The binder covered a largely helical, hydrophobic surface, edged with charged side chains, on a GST N-terminal domain-containing protein from Trichoderma.

Target sequence: MPTASNPTLKLWYSPGACSFAAQVALLEAGLQPELISVQIGSVTEEFAHMNPKRRVPVLAVGDQVITEMPAILTSISALSPDRKLMGQNTIEALRAYEWLNYLSGTLHGQGYGGLWRPERFVNDTSMYLAVQERARQTIKDCYAFIDSKLRKANTSY

Starting binder, a 64-residue minibinder: MSAGLKLVKQALEISEKPIGRAIFAWLMVIDEDDDDDDDEDEKKEKKKLKKKILKKAKKRRKKR

Modelled complex:
Amino acid sequence: MPTASNPTLKLWYSPGACSFAAQVALLEAGLQPELISVQIGSVTEEFAHMNPKRRVPVLAVGDQVITEMPAILTSISALSPDRKLMGQNTIEALRAYEWLNYLSGTLHGQGYGGLWRPERFVNDTSMYLAVQERARQTIKDCYAFIDSKLRKANTSY
Amino acid sequence: MSAGLKLVKQALEISEKPIGRAIFAWLMVIDEDDDDDDDEDEKKEKKKLKKKILKKAKKRRKKR
Repeated sequence: MPTASNPTLKLWYSPGACSFAAQVALLEAGLQPELISVQIGSVTEEFAHMNPKRRVPVLAVGDQVITEMPAILTSISALSPDRKLMGQNTIEALRAYEWLNYLSGTLHGQGYGGLWRPERFVNDTSMYLAVQERARQTIKDCYAFIDSKLRKANTSY
Repeated sequence: MSAGLKLVKQALEISEKPIGRAIFAWLMVIDEDDDDDDDEDEKKEKKKLKKKILKKAKKRRKKR
């Protein structure tokens, strides 16, 4: 198989979704994947078989299917080590990974998950508003933390 | 303008690191419902910002 030295790259994406971050990362890495558009509400049987989670983004590196944004972005970084996507040294890479997990788990999973997908948290629809209200507080706290973190970076000069 | 979009615009002005730009692109879209973009005015602003982000990333891709 000649693909071992030059693996095929495919990115399944949906316009206006979080997969945009993966597209940006691929450009920053100097990589050019085949882009495959997915309608999230009407996925193909082929896509569902390959990716039982039925979510985007999905990155395929040869025959390896990678899901979850932090894993996808870390994989993109590893595919182009010369570009130093996750920084120049170990501590910078750890800080990038910390950012990825904060966005994935806290802001997106707990915050926007509760706000847009309360059915993931409770079965009783009469509880949806309570879940959503709690999630709004989580989101607010997250943006305050992010704002504080960015202000410190901006003022380090 | 949403709090997330305001933060992303500020962060893009100061981001010097490649992963930072991907993270802020994620932050820009993380508030979106997976299946919907009903707010036409906010969608237009995000589309303009996405084009700016992509243009800069393409420029950095071609540096040699």

The binder's second helix lay across this surface, with Trp26 among target Cys18, Met69 and Leu103. Its first helix ran beside target Tyr143 and Leu150, and its fourth beside target Phe20 and Glu28. All structures and binding outcomes here were computed from models, and none was measured. Each mutant carried replacements in the binder and was compared with the incumbent, the best design up to that point, which changed only when surpassed.

The Phe24→Leu + Lys50→Arg + Arg61→Gln mutant was predicted to associate less readily than the starting design. Phe24 had rested on target Leu150, whereas the smaller leucine found no lasting partner. Arg50 kept the contact with target Phe20, and Gln61 traded a hydrogen bond with target Arg83 for one to the backbone of target Leu31.

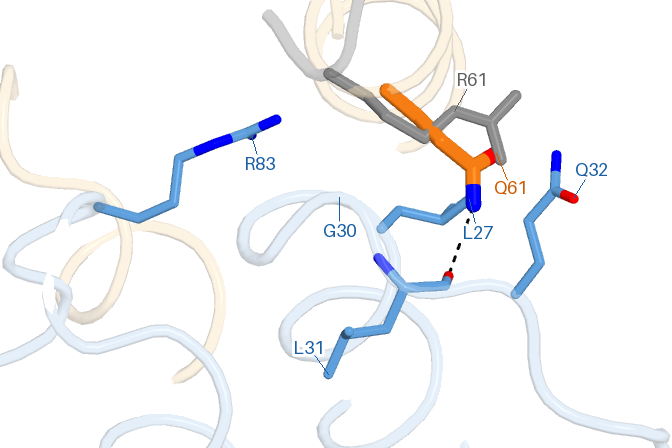
Arg61→Gln near target Leu27, Gly30, Leu31 and Arg83, with the old side chain gray, the new one orange and target residues blue. Only one of the repeated predictions is pictured each time, with dashes for its possible hydrogen bonds; some don't hold up in repeat predictions, and the text doesn't count them.

With Ala25→Asn + Met28→Lys, predicted engagement faded sharply, and the model could not place the binder reliably. Both original residues, in the second helix, had lain against target Phe20, and Ala25 also met target Val24. Polar and charged groups were probably costly to bury on this nonpolar patch.

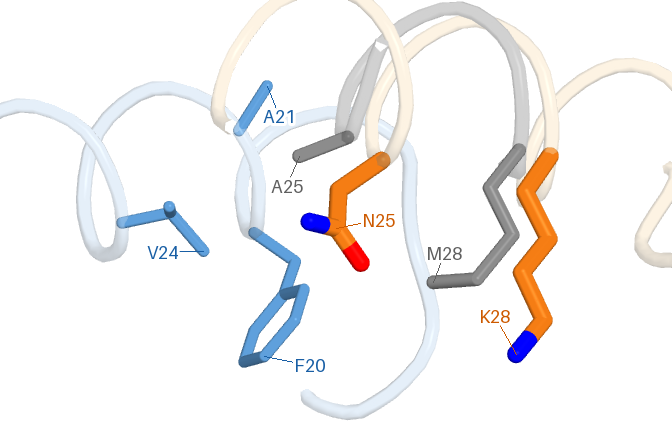
Ala25→Asn + Met28→Lys beside target Phe20, Ala21 and Val24.

Asp31→Glu + Ile53→Ala appeared to impair modeled binding severely, leaving no dependable bound structure. Asp31, in a loop, had touched target Tyr112 and made a backbone hydrogen bond with target Trp116. Ile53, in the fourth helix, had covered target Phe20 and Val24, which alanine was presumably too short to do.

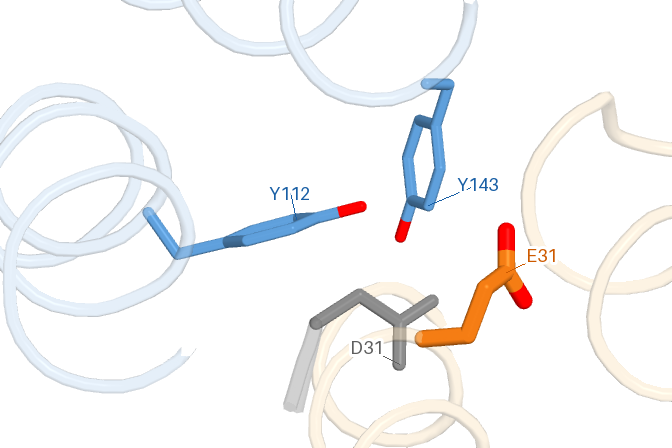
Asp31→Glu with target Tyr112 and Tyr143.

Glu32→Arg + Ile53→Glu + Arg64→Asn seemed to hurt predicted binding, and the binder's placement was again uncertain. Glu32 had only grazed the target, and Arg64 had sat near the like charge of target Arg83. The likeliest liability was a carboxylate at position 53, facing target Phe20 and Val24.

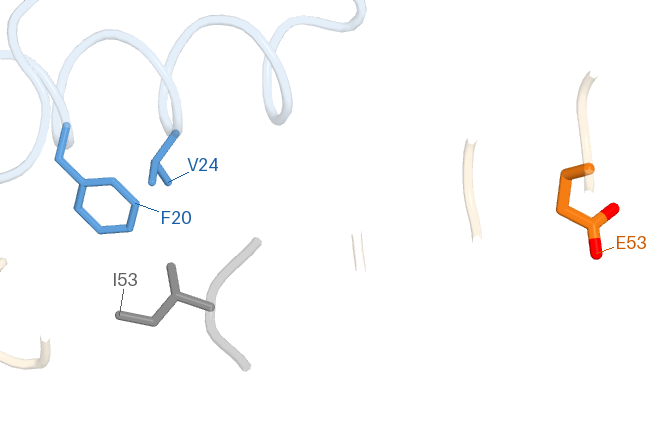
Ile53→Glu, overlaid on the incumbent's pose, beside target Phe20 and Val24.

Val29→Phe + Asp34→Gly + Lys50→Met seemed to help binding in the model, and this mutant became the incumbent. Phe29 kept valine's contacts with target Ala17, Cys18 and Phe20 and extended to Gly16. Met50 offered target Phe20 an uncharged neighbor, while Gly34 only brushed target Trp116. Fuller nonpolar coverage around Phe20 was a plausible cause.

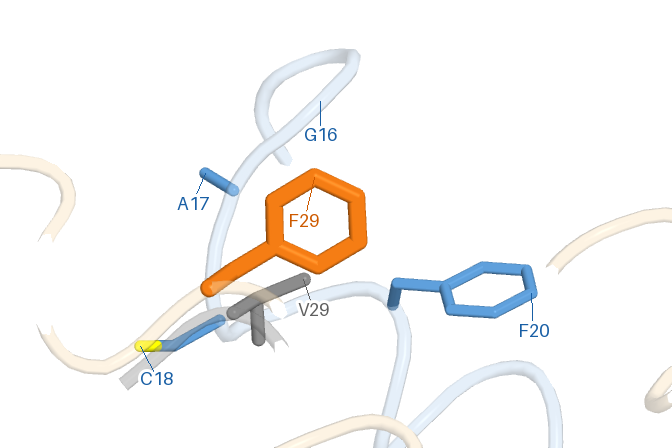
Val29→Phe against target Gly16, Ala17, Cys18 and Phe20.

The Ile19→Val + Ala22→Lys + Asp31→Met mutant was predicted to associate less readily than the new incumbent. Val19 lost the backbone hydrogen bond that had tied its loop to target Leu85. Lys22 lay against that leucine instead of target Ala25, perhaps displacing the loop, and position 31 switched from target Tyr112 to Tyr143.

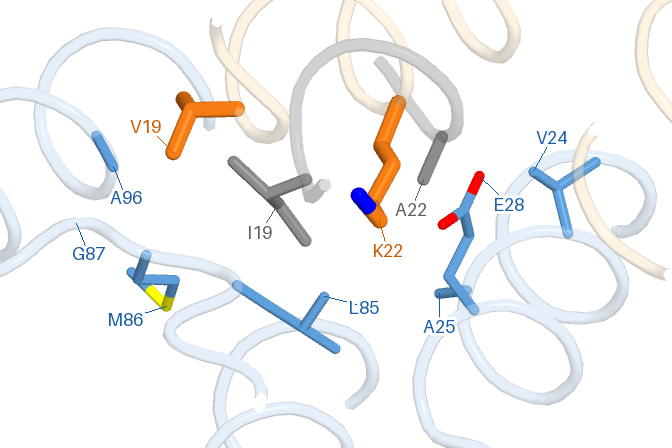
Ile19→Val + Ala22→Lys near target Ala25, Leu85, Met86 and Ala96.

With Ile14→Thr + Ile19→Val + Ile23→Asp, computed engagement fell steeply and no trustworthy complex emerged. Ile14 had touched target Asn154, and Ile19 target Leu85 and Met86. Ile23 had nestled among target Trp99, Leu100 and Leu103, where aspartate would probably have shed its water without finding a compensating charge.

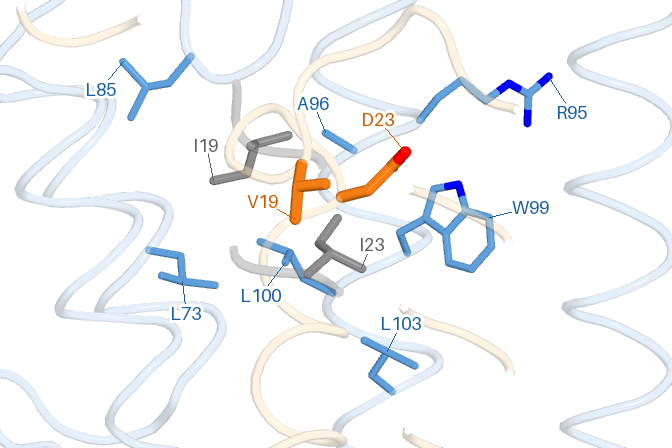
Ile19→Val + Ile23→Asp, overlaid on the incumbent's pose, near target Leu85, Trp99, Leu100 and Leu103.

Ile14→Val + Ala25→Leu appeared to impair predicted binding. Val14 still touched target Asn154, and Leu25 added target Val24 to alanine's partners, Phe20 and Ala21. However, binder Ala22, Trp26 and Leu27 each lost contact with part of the target, suggesting that the bulkier leucine had nudged the second helix out of place.

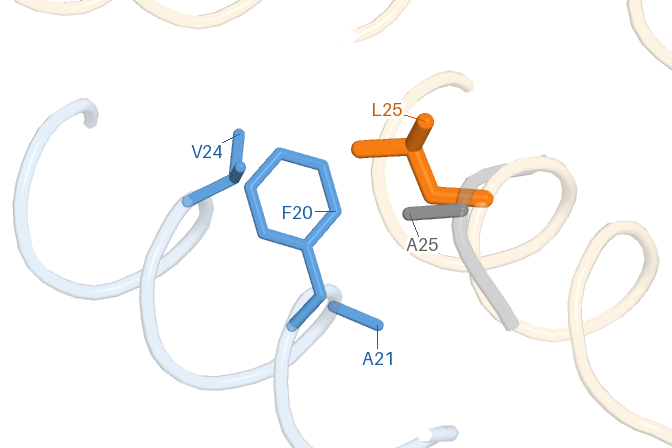
Ala25→Leu against target Phe20, Ala21 and Val24.

Arg21→Leu + Trp26→Tyr seemed to help modeled binding, and both replacements were carried forward. Tyr26 gave up some of tryptophan's contacts but stayed against target Cys18, Met69, Leu103 and Ser104 and gained a hydrogen bond to target His108. That bond may have suited the partly polar pocket. Leu21 forfeited a salt bridge to target Glu28, which was evidently dispensable in this combination.

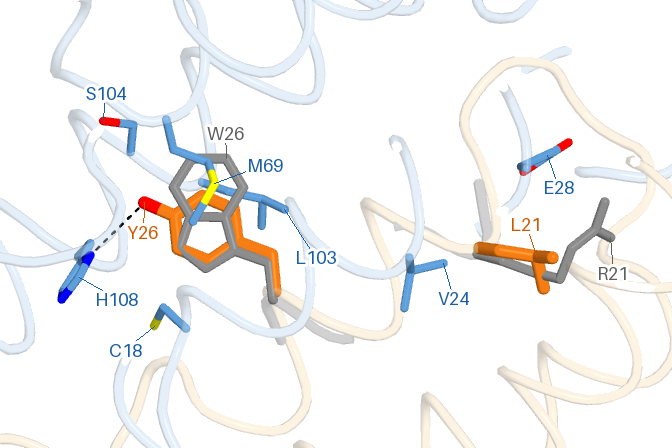
Arg21→Leu + Trp26→Tyr with target Glu28, Cys18, Met69, Leu103 and His108.

Ala25→Phe + Asp35→Asn seemed to hurt predicted binding badly, with no reliable placement of the binder. Asp35, in the third helix, had made no persistent contact, so suspicion fell on position 25. The space against target Phe20 and Ala21 probably could not admit an aromatic ring.

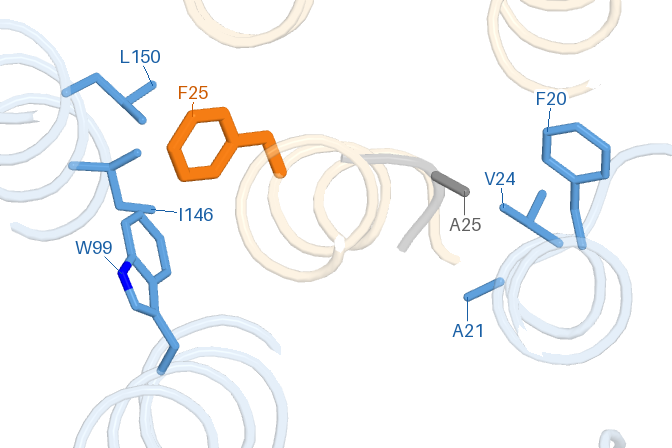
Ala25→Phe, overlaid on the incumbent's pose, beside target Phe20, Ala21 and Val24.

The Leu7→Tyr + Leu21→Ala + Asp33→Thr mutant was expected to associate less readily than the incumbent. In the first helix, Tyr7 kept target Tyr143, Asp147 and Leu150 but lost Ile146. Thr33 loosened the contact with target Trp116, while position 21 remained marginal. Binder Pro18 also lost its backbone hydrogen bond to target Tyr157.

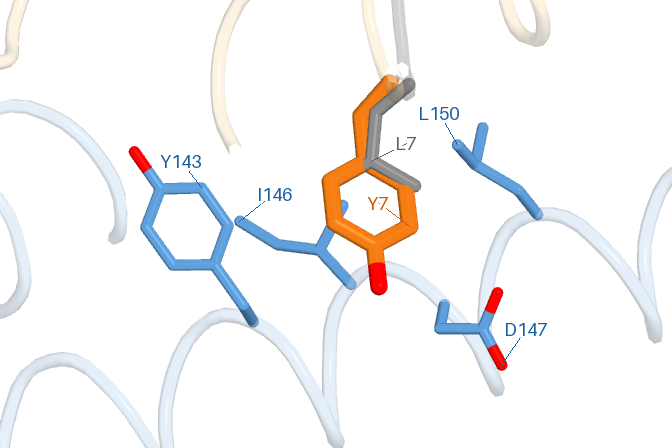
Leu7→Tyr among target Tyr143, Ile146, Asp147 and Leu150.

With Ala25→Leu + Tyr26→Val, predicted engagement faded markedly and the binder shifted on the target. Neither new residue held a stable contact, and the bonds from position 26 to target His108 and from binder Ile19 to target Leu85 disappeared. Crowding at one position and an underfilled pocket at the next may have unseated the helix.

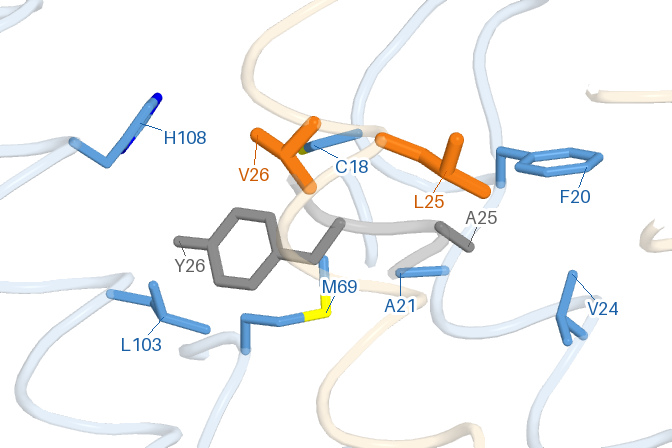
Ala25→Leu + Tyr26→Val near target Cys18, Phe20, Met69, Leu103 and His108.

Ile19→Ser + Tyr26→Ala appeared to impair computed binding greatly, and the bound arrangement could not be trusted. Serine removed the nonpolar bulk that had met target Leu85 and Met86. Alanine could neither fill the pocket between target Met69 and Leu103 nor bond to His108. Either loss could have been responsible.

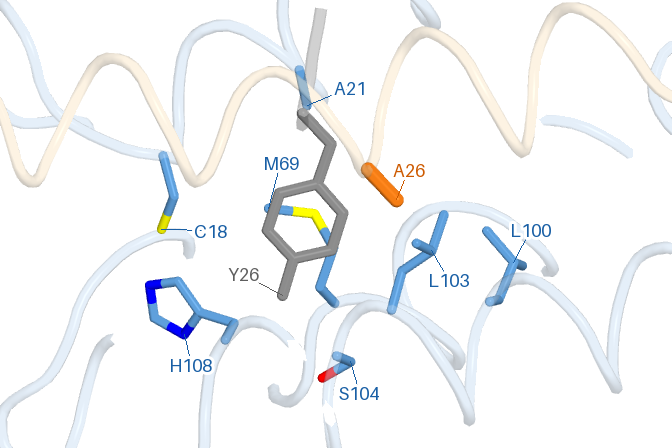
Tyr26→Ala amid target Cys18, Met69, Leu103, Ser104 and His108.

Leu27→Ile + Ile30→Met + Asp33→Glu seemed to help predicted binding, giving a new incumbent. Ile27 exchanged target Ile146 for Leu103 and Tyr143. Met30, at the end of the second helix, retained target Leu103, Leu107, His108 and Tyr112 and also reached Cys18, probably through its longer, flexible chain. Glu33 stayed on target Trp116, now joined by binder Glu32.

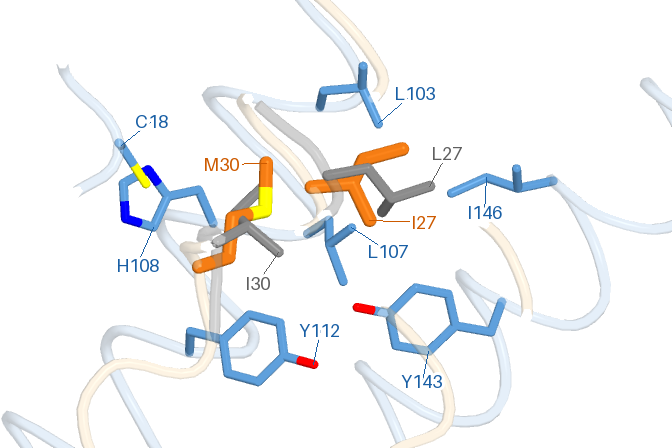
Leu27→Ile + Ile30→Met with target Cys18, Leu103, Leu107, His108, Tyr112 and Tyr143.

Leu7→Tyr + Met30→Phe + Glu32→Asp seemed to hurt modeled binding considerably. Tyr7 gained a hydrogen bond to the backbone of target Tyr143 but left Leu150, and the rigid Phe30 lost target Leu103. Glu32 had touched target Trp116 and formed a salt bridge with Arg117; aspartate, apparently too short, did neither.

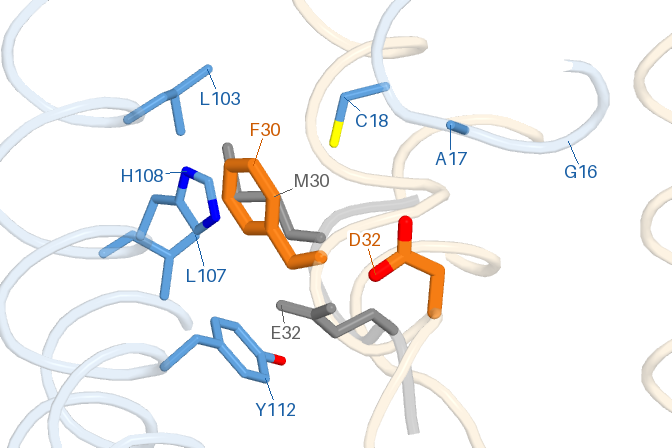
Met30→Phe + Glu32→Asp near target Gly16, Cys18, Leu103, Leu107 and Tyr112.

The Ile14→Val + Tyr26→Arg + Met30→Val mutant was predicted to associate far less readily than the incumbent. Arg26 still hydrogen-bonded to target His108 but lost Cys18 and Ser104, so that bond seemed insufficient without the ring. Val30 gained target Trp116 but relinquished Cys18 and Leu103, and Val14 slipped off target Asn154.

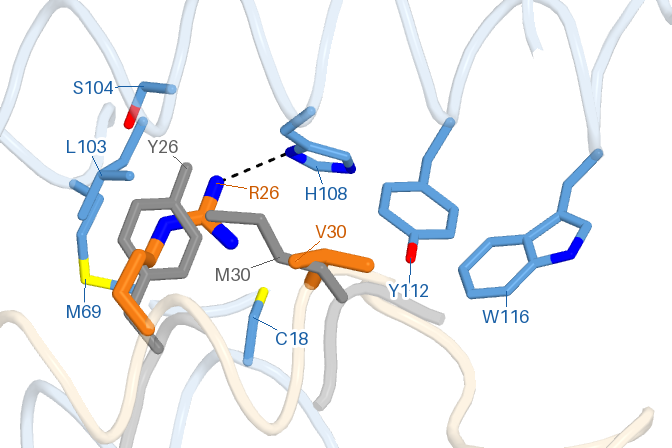
Tyr26→Arg + Met30→Val with target Cys18, Met69, Leu103, His108 and Trp116.

With Ile14→Val + Met30→Ile, predicted engagement weakened. Restoring isoleucine at position 30 removed the contact with target Cys18, while binder Tyr26 no longer pressed against target His108 and binder Ile27 left target Tyr143. This hinted that methionine helped seat its neighbors, although Val14 also lost target Asn154.

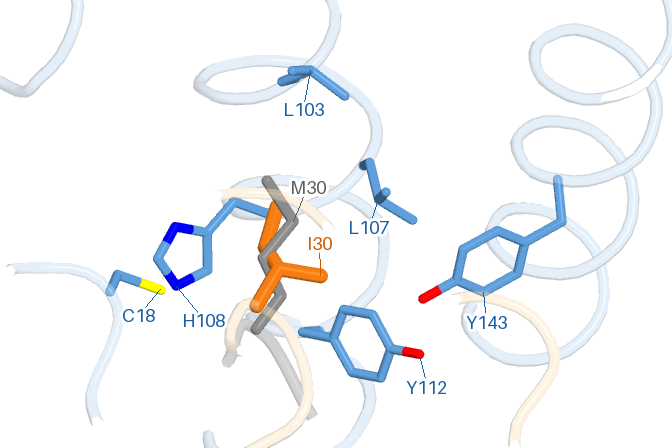
Met30→Ile among target Cys18, Leu103, Leu107, His108 and Tyr112.

Ile14→Val + Lys17→Glu appeared to improve predicted binding, and the pair entered the incumbent. Val14 here stayed on target Asn154. Loop residue 17 moved from target Trp99 to Leu150, and binder Ile23 took up contact with Trp99. Because valine at 14 had also occurred in weaker mutants, glutamate was the likelier contributor, but it formed no salt bridge and the contacts did not clearly explain the gain.

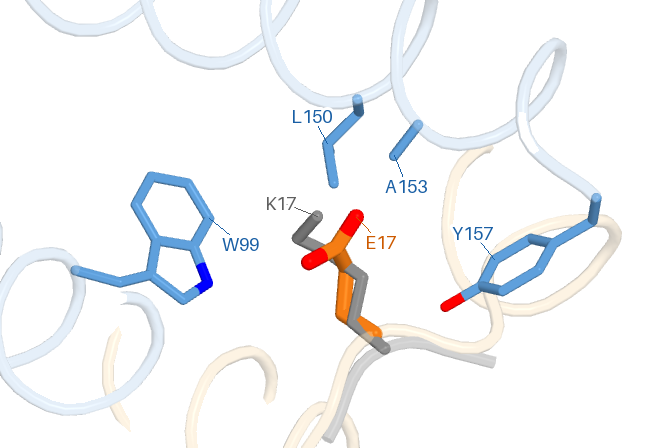
Lys17→Glu near target Trp99, Leu150, Ala153 and Tyr157.

Leu7→Val + Glu17→Lys seemed to hurt computed binding. The shorter Val7 kept target Tyr143 but lost Ile146 and Leu150. Lys17 only skimmed target Ala153, Ser156 and Tyr157, and binder Ile23 lost target Trp99. Both replacements thus withdrew packing from target Leu150, and their effects could not be separated.

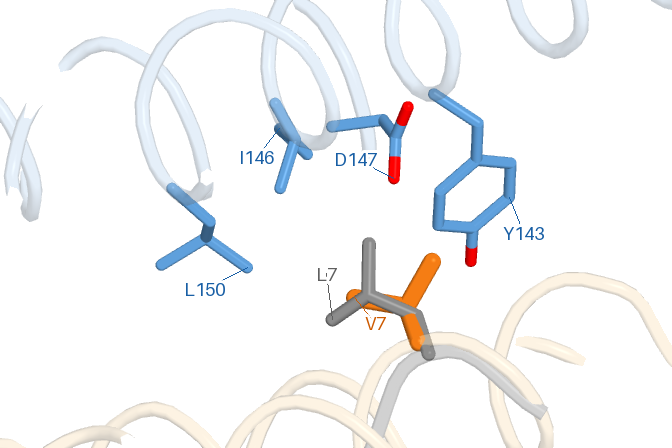
Leu7→Val beside target Tyr143, Ile146, Asp147 and Leu150.

The best design overall carried Ile14→Val + Lys17→Glu + Arg21→Leu + Trp26→Tyr + Leu27→Ile + Val29→Phe + Ile30→Met + Asp33→Glu + Asp34→Gly + Lys50→Met. It was predicted to bind far better than the starting design, with a confidently modeled interface.

Final binder: MSAGLKLVKQALEVSEEPIGLAIFAYIMFMDEEGDDDDDEDEKKEKKKLMKKILKKAKKRRKKR

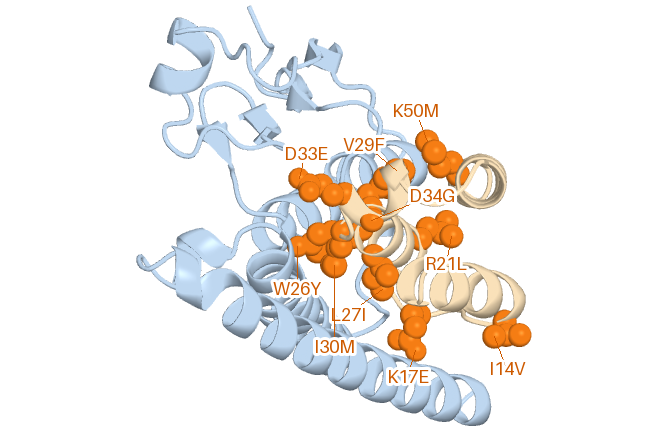
The final complex, with the target pale blue, the binder pale orange and side chains that differ from the start as orange spheres.

Although no replacement was tested alone, the predictions favored a closely fitted, largely nonpolar second helix as the core of the interface. This meant isoleucine at binder position 23 against target Trp99, Leu100 and Leu103, a small alanine at 25, and tyrosine at 26 to fill its pocket and bond to target His108. It also meant isoleucine at 27, phenylalanine at 29 beside target Phe20, and flexible methionine at 30 against target Leu107 and Tyr112.

Around that core, the models preferred binder Leu7 and Phe24 on target Leu150, Ile19 on the target's Leu85–Met86 loop, and nonpolar residues at 28, 50 and 53 over target Phe20 and Val24. Binder charges fitted at the rim, with Glu32 and Glu33 reaching target Arg117 and Arg60 meeting target Glu28. The predictions disfavored mutants that enlarged position 25, removed the ring at 26, shortened 7, 19 or 32, or put charge on the nonpolar patches at 23, 28 or 53.